Mutations in a minibinder against the PAN domain of EP1-like glycoprotein 2

The target was the PAN domain of Arabidopsis thaliana EP1-like glycoprotein 2.

Target sequence: CSGVKGKTVNYYKIVGVEHFTGPYVNDGQGPTSVNDCKAKCDRDCKCLGYFYKEKDKKCLLAPLLGTLIKDANTSSVAYIKY

Starting binder sequence: SLNMKAKIKIETINKKRGIYLAEVNAEFKGKKHVFLQPVYYDKKNKTARMNEYFKGEKNRDAKLVLRAIKDEILELAIEKLN

Predicted structure:
Amino acid sequence: CSGVKGKTVNYYKIVGVEHFTGPYVNDGQGPTSVNDCKAKCDRDCKCLGYFYKEKDKKCLLAPLLGTLIKDANTSSVAYIKY
Amino acid sequence: SLNMKAKIKIETINKKRGIYLAEVNAEFKGKKHVFLQPVYYDKKNKTARMNEYFKGEKNRDAKLVLRAIKDEILELAIEKLN
């Protein structure tokens, strides 16, 4: 992927959801912050969104945007690249 | 053969890029299923697609619901979004 350097990347935020149902990149190797998670998705042109779990400080990058399941008891947030 | 009821609402994430979100409220086997399904619409070809990737046996009922309504979601997206 080329041509994405320095470009502003926008995300649609969805709170209270679990499970991108696709394969994730960096599963179990998340950054320590949501901003680090965003930066990883920003620079990866194959990343269609990311999922951040504040409780665990885990970042899941989604090369495939699958189904999101509503869960009012989660701290997880989905960000869909648009 | 599956007895199921579903209500589908389509929300816009990015009209220019053809990114939408289907909110599904379904009842199957006496349980409510609420999920959000990203939908990608191609205005040029007037086609819609979505990723219905599910993993794990615990998501089996949600997977059956999504598969049963997949064509309806895609048809609604095409009809509603032109």
């Amino acid at each position: 992927c080329s041509g994405v350097k320095g470009k502003t990347v926008n995300y649609y935020k969805i709170v209270g959801v679990e499970h991108f149902t696709g394969p994730y990149v960096n599963d179990g190797q998340g950054p320590t912050s949501v901003n680090d998670c965003k930066a990883k998705c920003d620079r990866d042109c194959k990343c269609l969104g990311y999922f951040y779990k504040e409780k665990d400080k885990k970042c899941l990058l989604a090369p495939l945007l699958g189904t999101l399941i509503k869960d009012a008891n989660t701290s997880s947030v989905a960000y869909i690249k648009y | 053969s599956l007895n199921m009821k579903a209500k589908i609402k389509i929300e816009t994430i990015n009209k220019k890029r053809g990114i939408y979100l289907a909110e599904v409220n379904a009842e199957f086997k006496g349980k409510k299923h609420v999920f959000l399904q990203p939908v990608y619409y191609d205005k040029k070809n007037k086609t819609a697609r979505m990723n219905e990737y599910f993993k794990g046996e615990k998501n089996r009922d949600a997977k059956l619901v999504l598969r049963a309504i997949k064509d309806e979601i895609l048809e609604l997206a095409i009809e509603k979004l032109n």

All structures and outcomes are model-based predictions, untested by experiment.

(1) The first variant mutated binder asparagine 14 to serine, valine 34 to threonine and asparagine 59 to tyrosine. Asn14, in strand 1, had rested on target Tyr82, while Val34, in strand 3, had touched target Lys70 and shared a backbone hydrogen bond with it. Loop residue Asn59 had no steady partner. Together, the mutations were a predicted gain for binding, and the variant became the running best. Ser14 and Thr34 preserved the earlier contacts, and Tyr59 reached target Ile69. The ring may have helped by covering this hydrophobic side chain, although its effect was not isolated.

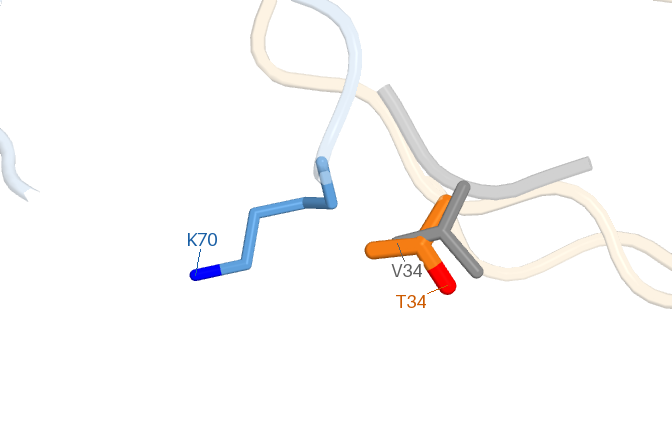
Valine 34 to threonine beside target Lys70, with the old side chain gray, the new one orange and the target blue. The close-ups each come from a single predicted structure, whose polar contacts are dashed; only those that persist from model to model count as bonds in the text.

(2) Binder phenylalanine 54 was mutated to tryptophan and leucine 81 to alanine. Phe54, in a loop, had touched target Thr21 and Thr67; Leu81, in the helix, had no lasting target contact. Given both mutations, the model expected improved binding, and both were carried forward. Trp54 lay against target Thr21, Ala81 remained out of contact, and binder Asn51 gained packing with target Leu65 and Gly66. The larger ring may have reseated the loop, but a contribution from Ala81 could not be excluded.

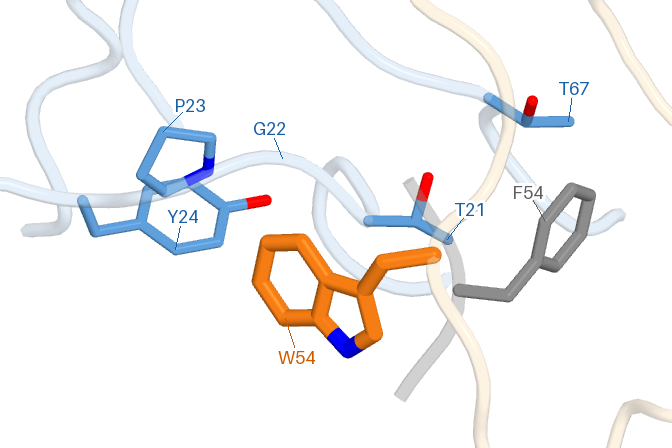
Phenylalanine 54 to tryptophan, with target Thr21, Gly22, Pro23, Tyr24 and Thr67.

(3) Binder threonine 34, which touched target Lys70 and bonded to its backbone, was mutated to phenylalanine. The computed verdict was neutral for binding, and the running best stood. Phe34 kept both interactions. Binder Tyr53 gained contact with target Leu64, while binder Leu36, Gln37 and Pro38 lost some packing. Backbone pairing requires no particular side chain, which may explain the tolerance.

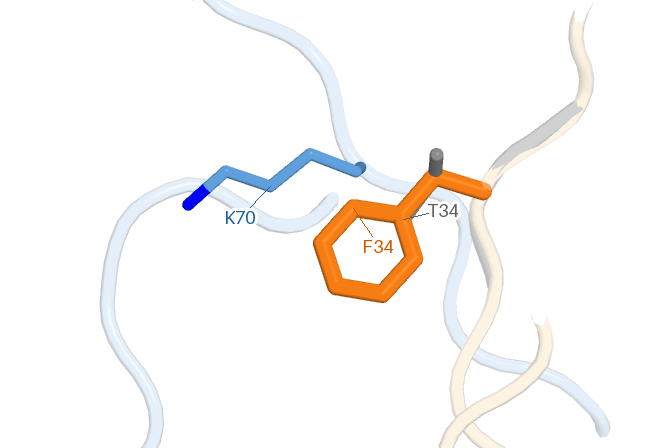
Threonine 34 to phenylalanine, with target Lys70.

(4) Binder arginine 17, a loop residue lying against target Tyr82, was mutated to alanine. Swapping in alanine was predicted to leave an equally good binder, and it was not adopted. Ala17 made no steady target contact, and binder Pro38, Asn51 and Trp54 lost their respective packing with target Leu65, Gly66 and Thr21. The arginine apparently added little, perhaps because other binder residues also covered target Tyr82.

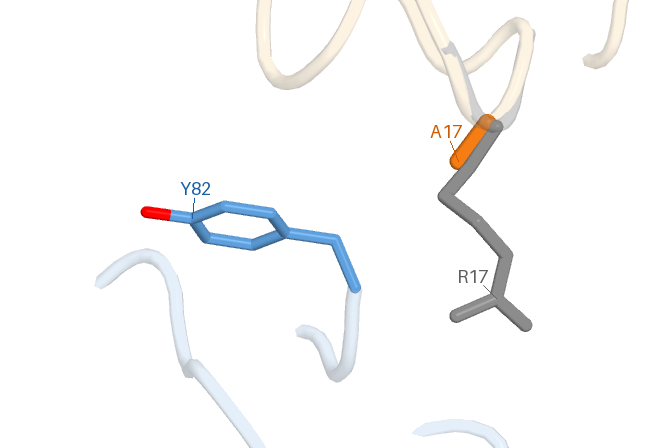
Arginine 17 to alanine, with target Tyr82.

(5) Binder arginine 17 to alanine was combined with threonine 34 to tyrosine, replacing residues that touched target Tyr82 and Lys70, respectively. In the model, this variant behaved much like the running best, which was retained. Ala17 only grazed target Tyr82. Tyr34 still touched target Lys70 but lacked the backbone hydrogen bond, and some packing was lost elsewhere. Binder Lys55 gained packing and a backbone hydrogen bond with target Thr21, possibly in compensation.

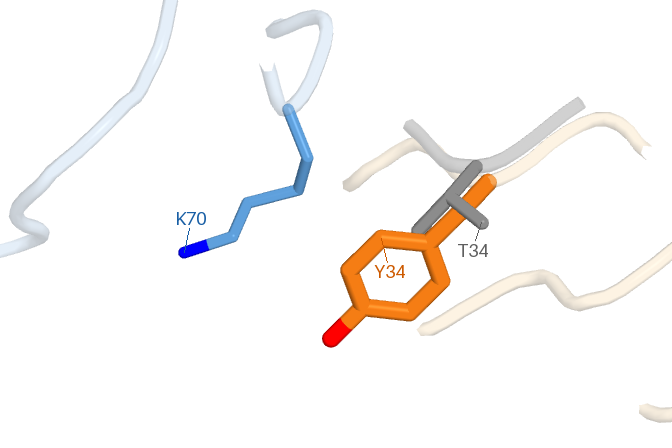
Threonine 34 to tyrosine, with target Lys70.

(6) Binder phenylalanine 35, which lay in strand 3 against target Thr67 and Ile69, was mutated to tyrosine. Predicted binding placed this variant above the running best, which it replaced. Tyr35 kept both partners. Binder Trp54 gained a hydrogen bond to target Thr67, and binder Asn51 and Tyr59 reached target Leu64 and Thr21, respectively, although other packing was lost, including binder Leu36 against target Ile14. The added hydroxyl may have suited this partly polar surface, but the residue's own contacts did not explain the gain.

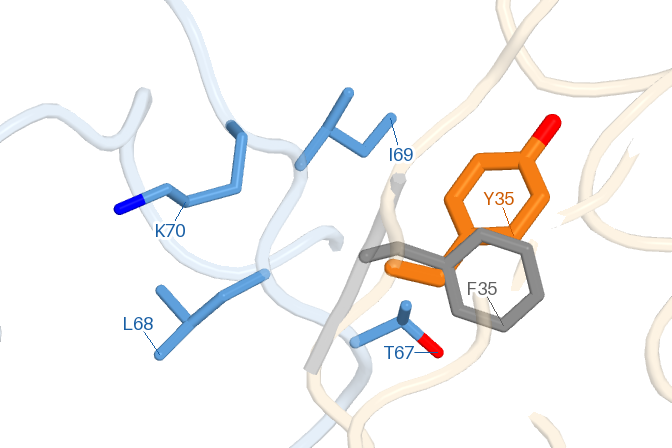
Phenylalanine 35 to tyrosine, with target Thr67, Leu68, Ile69 and Lys70.

(7) Binder isoleucine 13 was mutated to phenylalanine, tyrosine 35 to asparagine and tyrosine 40 to tryptophan. Ile13, in strand 1, had nestled among target Tyr12, Ile80 and Tyr82. In strand 3, Tyr35 had covered target Thr67 and Ile69, and Tyr40 had brushed target Leu48 and Leu65. The combination was a large predicted loss for binding and was discarded. Phe13 contacted target Tyr12 and Ile14, Asn35 kept only target Thr67, and Trp40 scarcely reached target Leu65. The binder shifted, losing its backbone bond to target Lys70, although binder Glu23 formed a salt bridge with that lysine. Excess bulk at position 13 and removal of the ring at 35 were both plausible causes, but were not tested separately.

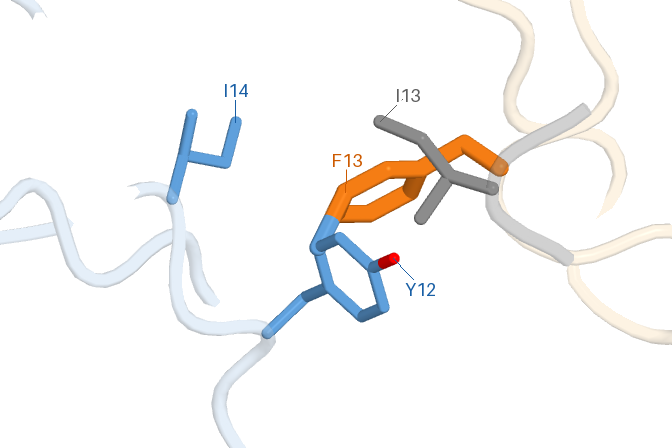
Isoleucine 13 to phenylalanine, with target Tyr12 and Ile14 and the old binder superimposed on the new pose.

(8) Binder tryptophan 54, which touched target Thr21 and hydrogen-bonded to target Thr67, was mutated to tyrosine. Given this mutation, the model expected essentially unaltered binding, and tryptophan was kept. Tyr54 made only a glancing contact with target Thr67, suggesting that the tryptophan's specific contacts were dispensable, at least with another aromatic residue in its place.

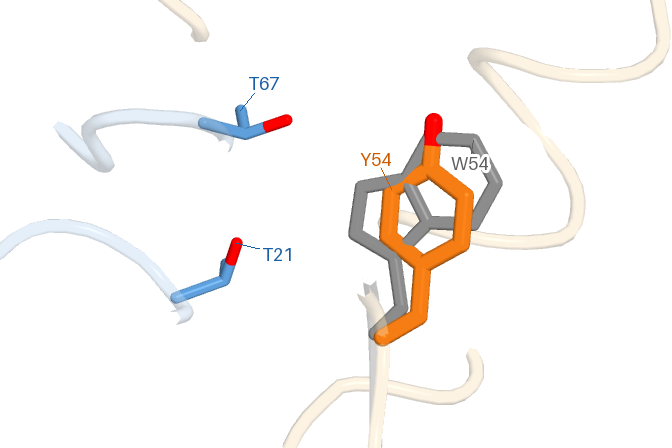
Tryptophan 54 to tyrosine, with target Thr21 and Thr67.

(9) Binder arginine 17 was mutated to lysine, leucine 36 to phenylalanine and glutamine 37 to lysine. Arg17 had touched target Tyr82. In strand 3, Leu36 had paired with the backbone of target Leu68 and touched target Lys70, while Gln37 had hydrogen-bonded to target Thr67. The computed verdict was destabilizing for binding, and the variant was dropped. Lys17 added a hydrogen bond to the backbone of target Tyr82, and Phe36 kept its pairing while contacting target Ile14, Val17 and Leu68. However, Lys37 touched target Thr67 without a hydrogen bond, and binder Asn51 and Tyr53 lost theirs to target Leu65 and Thr21. These polar losses may have outweighed the added contacts, though no single mutation could be blamed.

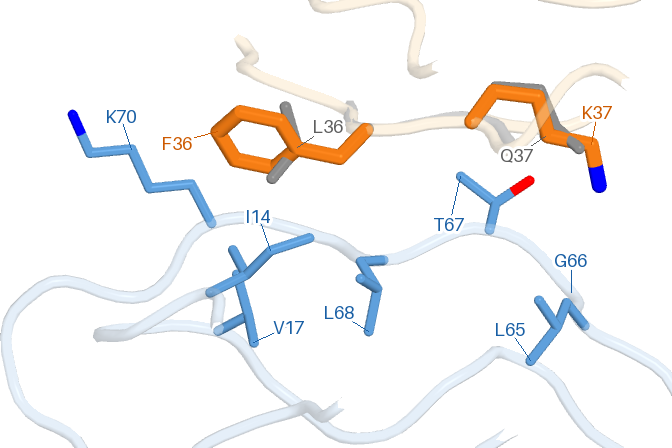
Leucine 36 to phenylalanine and glutamine 37 to lysine, with target residues including Ile14, Val17, Thr67, Leu68 and Lys70.

(10) Binder proline 38, which sat in strand 3 against target Leu65, was mutated to asparagine. The swap was predicted to leave a comparable binder and was not carried forward. Asn38 still touched target Leu65. Binder Leu36 and Tyr53 gained contacts with target Ile14 and Leu64, while binder Trp54 lost target Thr21. The rigidity of proline therefore seemed unnecessary here.

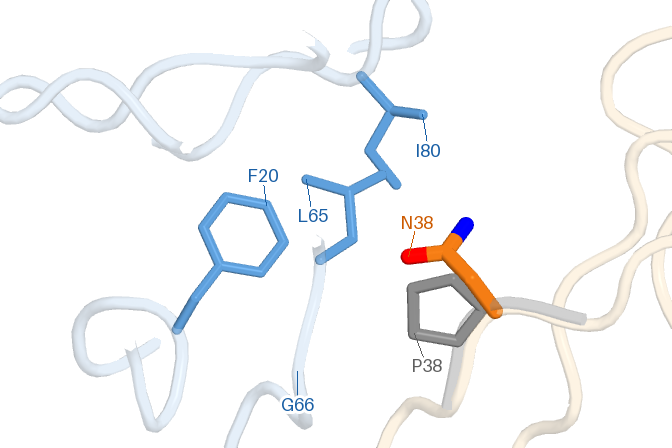
Proline 38 to asparagine, with target Phe20, Leu65, Gly66 and Ile80.

(11) Binder arginine 17, resting on target Tyr82, was mutated to lysine on its own. The modelled variant behaved as an equivalent of the running best, which stayed in place. Lys17 kept the contact, as might be expected of another long, positive side chain, and binder Leu36 regained target Ile14. This pointed to positions 36 and 37 as the likelier source of the loss in variant 9.

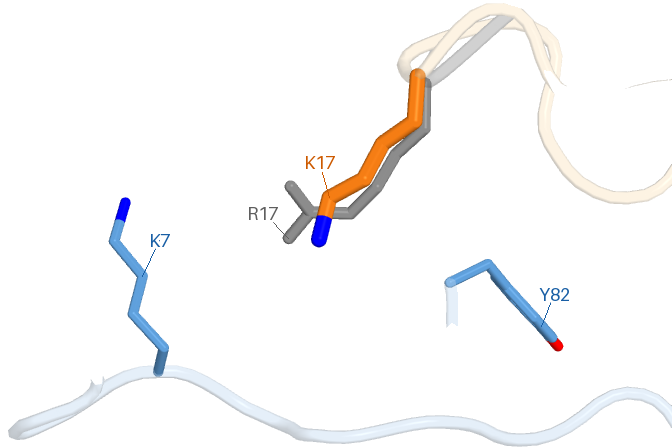
Arginine 17 to lysine, with target Lys7 and Tyr82.

(12) Binder tyrosine 40, in marginal contact with target Leu48 and Leu65, was mutated to phenylalanine. Predicted binding placed the variant level with the running best, so tyrosine remained. Phe40 settled against target Leu65, and binder Tyr53 reached target Leu64. This extra hydrophobic contact was perhaps too peripheral to matter.

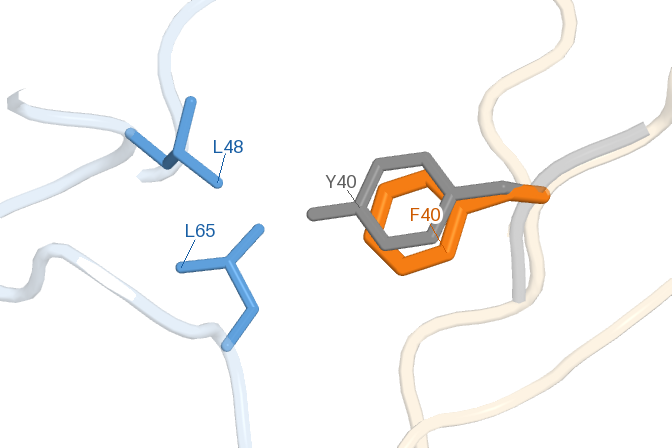
Tyrosine 40 to phenylalanine, with target Leu48 and Leu65.

(13) In the binder loops, lysine 15 was mutated to proline, asparagine 51 to proline and tyrosine 59 to aspartate. Lys15 had no steady partner, Asn51 had touched target Leu64 and hydrogen-bonded to the backbone of target Leu65, and Tyr59 had spanned target Thr21 and Ile69. The set amounted to a predicted loss for binding and was not kept. Pro15 made no steady contact, Pro51 only skimmed target Leu65, and Asp59 touched target Phe20 instead of the tyrosine's partners. Binder Ile13, Arg17 and Ile19 all lost target Tyr82, and Arg17 approached the like-charged target Lys81. Proline's backbone constraints, its inability to donate a hydrogen bond and the missing ring at position 59 could each have contributed.

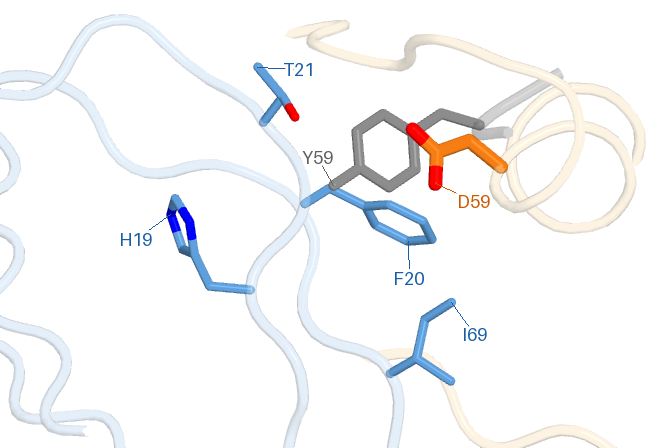
Tyrosine 59 to aspartate, with target His19, Phe20, Thr21 and Ile69.

(14) Binder asparagine 45, a loop residue without lasting target contact, was mutated to threonine. Given this mutation, the model expected binding to remain about the same, and the running best stood. Thr45 also lay away from the target, which probably explained the result.

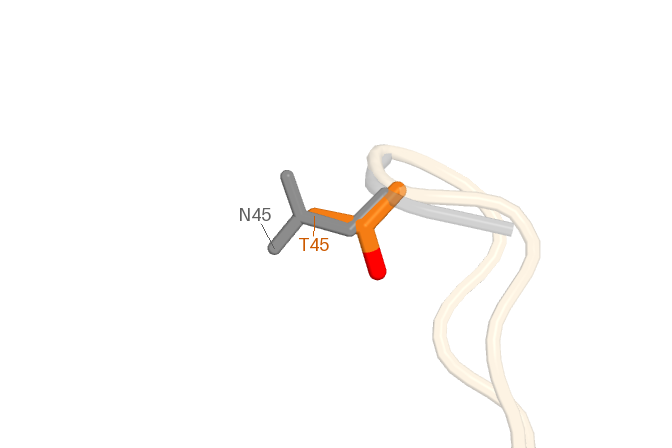
Asparagine 45 to threonine, with no target residue near enough to be drawn.

The overall best was variant 6, which carried Ser14, Thr34, Tyr35, Trp54, Tyr59 and Ala81. Its interface was confidently modelled, and its predicted binding was far better than that of the starting design.

Final binder sequence: SLNMKAKIKIETISKKRGIYLAEVNAEFKGKKHTYLQPVYYDKKNKTARMNEYWKGEKYRDAKLVLRAIKDEILELAIEKAN

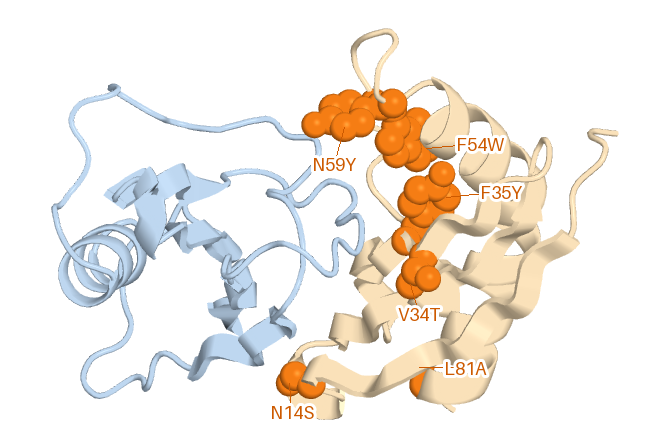
The final complex, with the target pale blue, the binder pale orange and side chains that differ from the start as orange spheres.

Overall, the predictions favored a binder whose strand 3 paired with the backbone of target Lys70 and Leu68 through positions 34 and 36, with Gln37 hydrogen-bonding to target Thr67. Tyrosine was preferred to phenylalanine at binder position 35, over target Thr67 and Ile69, and this was the only gain traced to a single mutation. The favored binder loop offered a hydrogen-bond donor at 51 to the backbone of target Leu65, and aromatic residues at 53, 54 and 59 around target Thr21, with tryptophan or tyrosine serving at 54. Aliphatic binder residues Ile13, Ile19 and Leu21 covered the target strand surface formed by Tyr12, Ile14, Ile80 and Tyr82.

Binder positions 17, 34, 38, 40 and 45 tolerated the single mutations tried, and extra contacts alone did not ensure better predicted binding. On evidence from combined mutations only, the predictions argued against bulky rings at binder positions 13 and 36, lysine at 37, small polar replacements for the tyrosines at 35 and 59, and prolines at 15 and 51.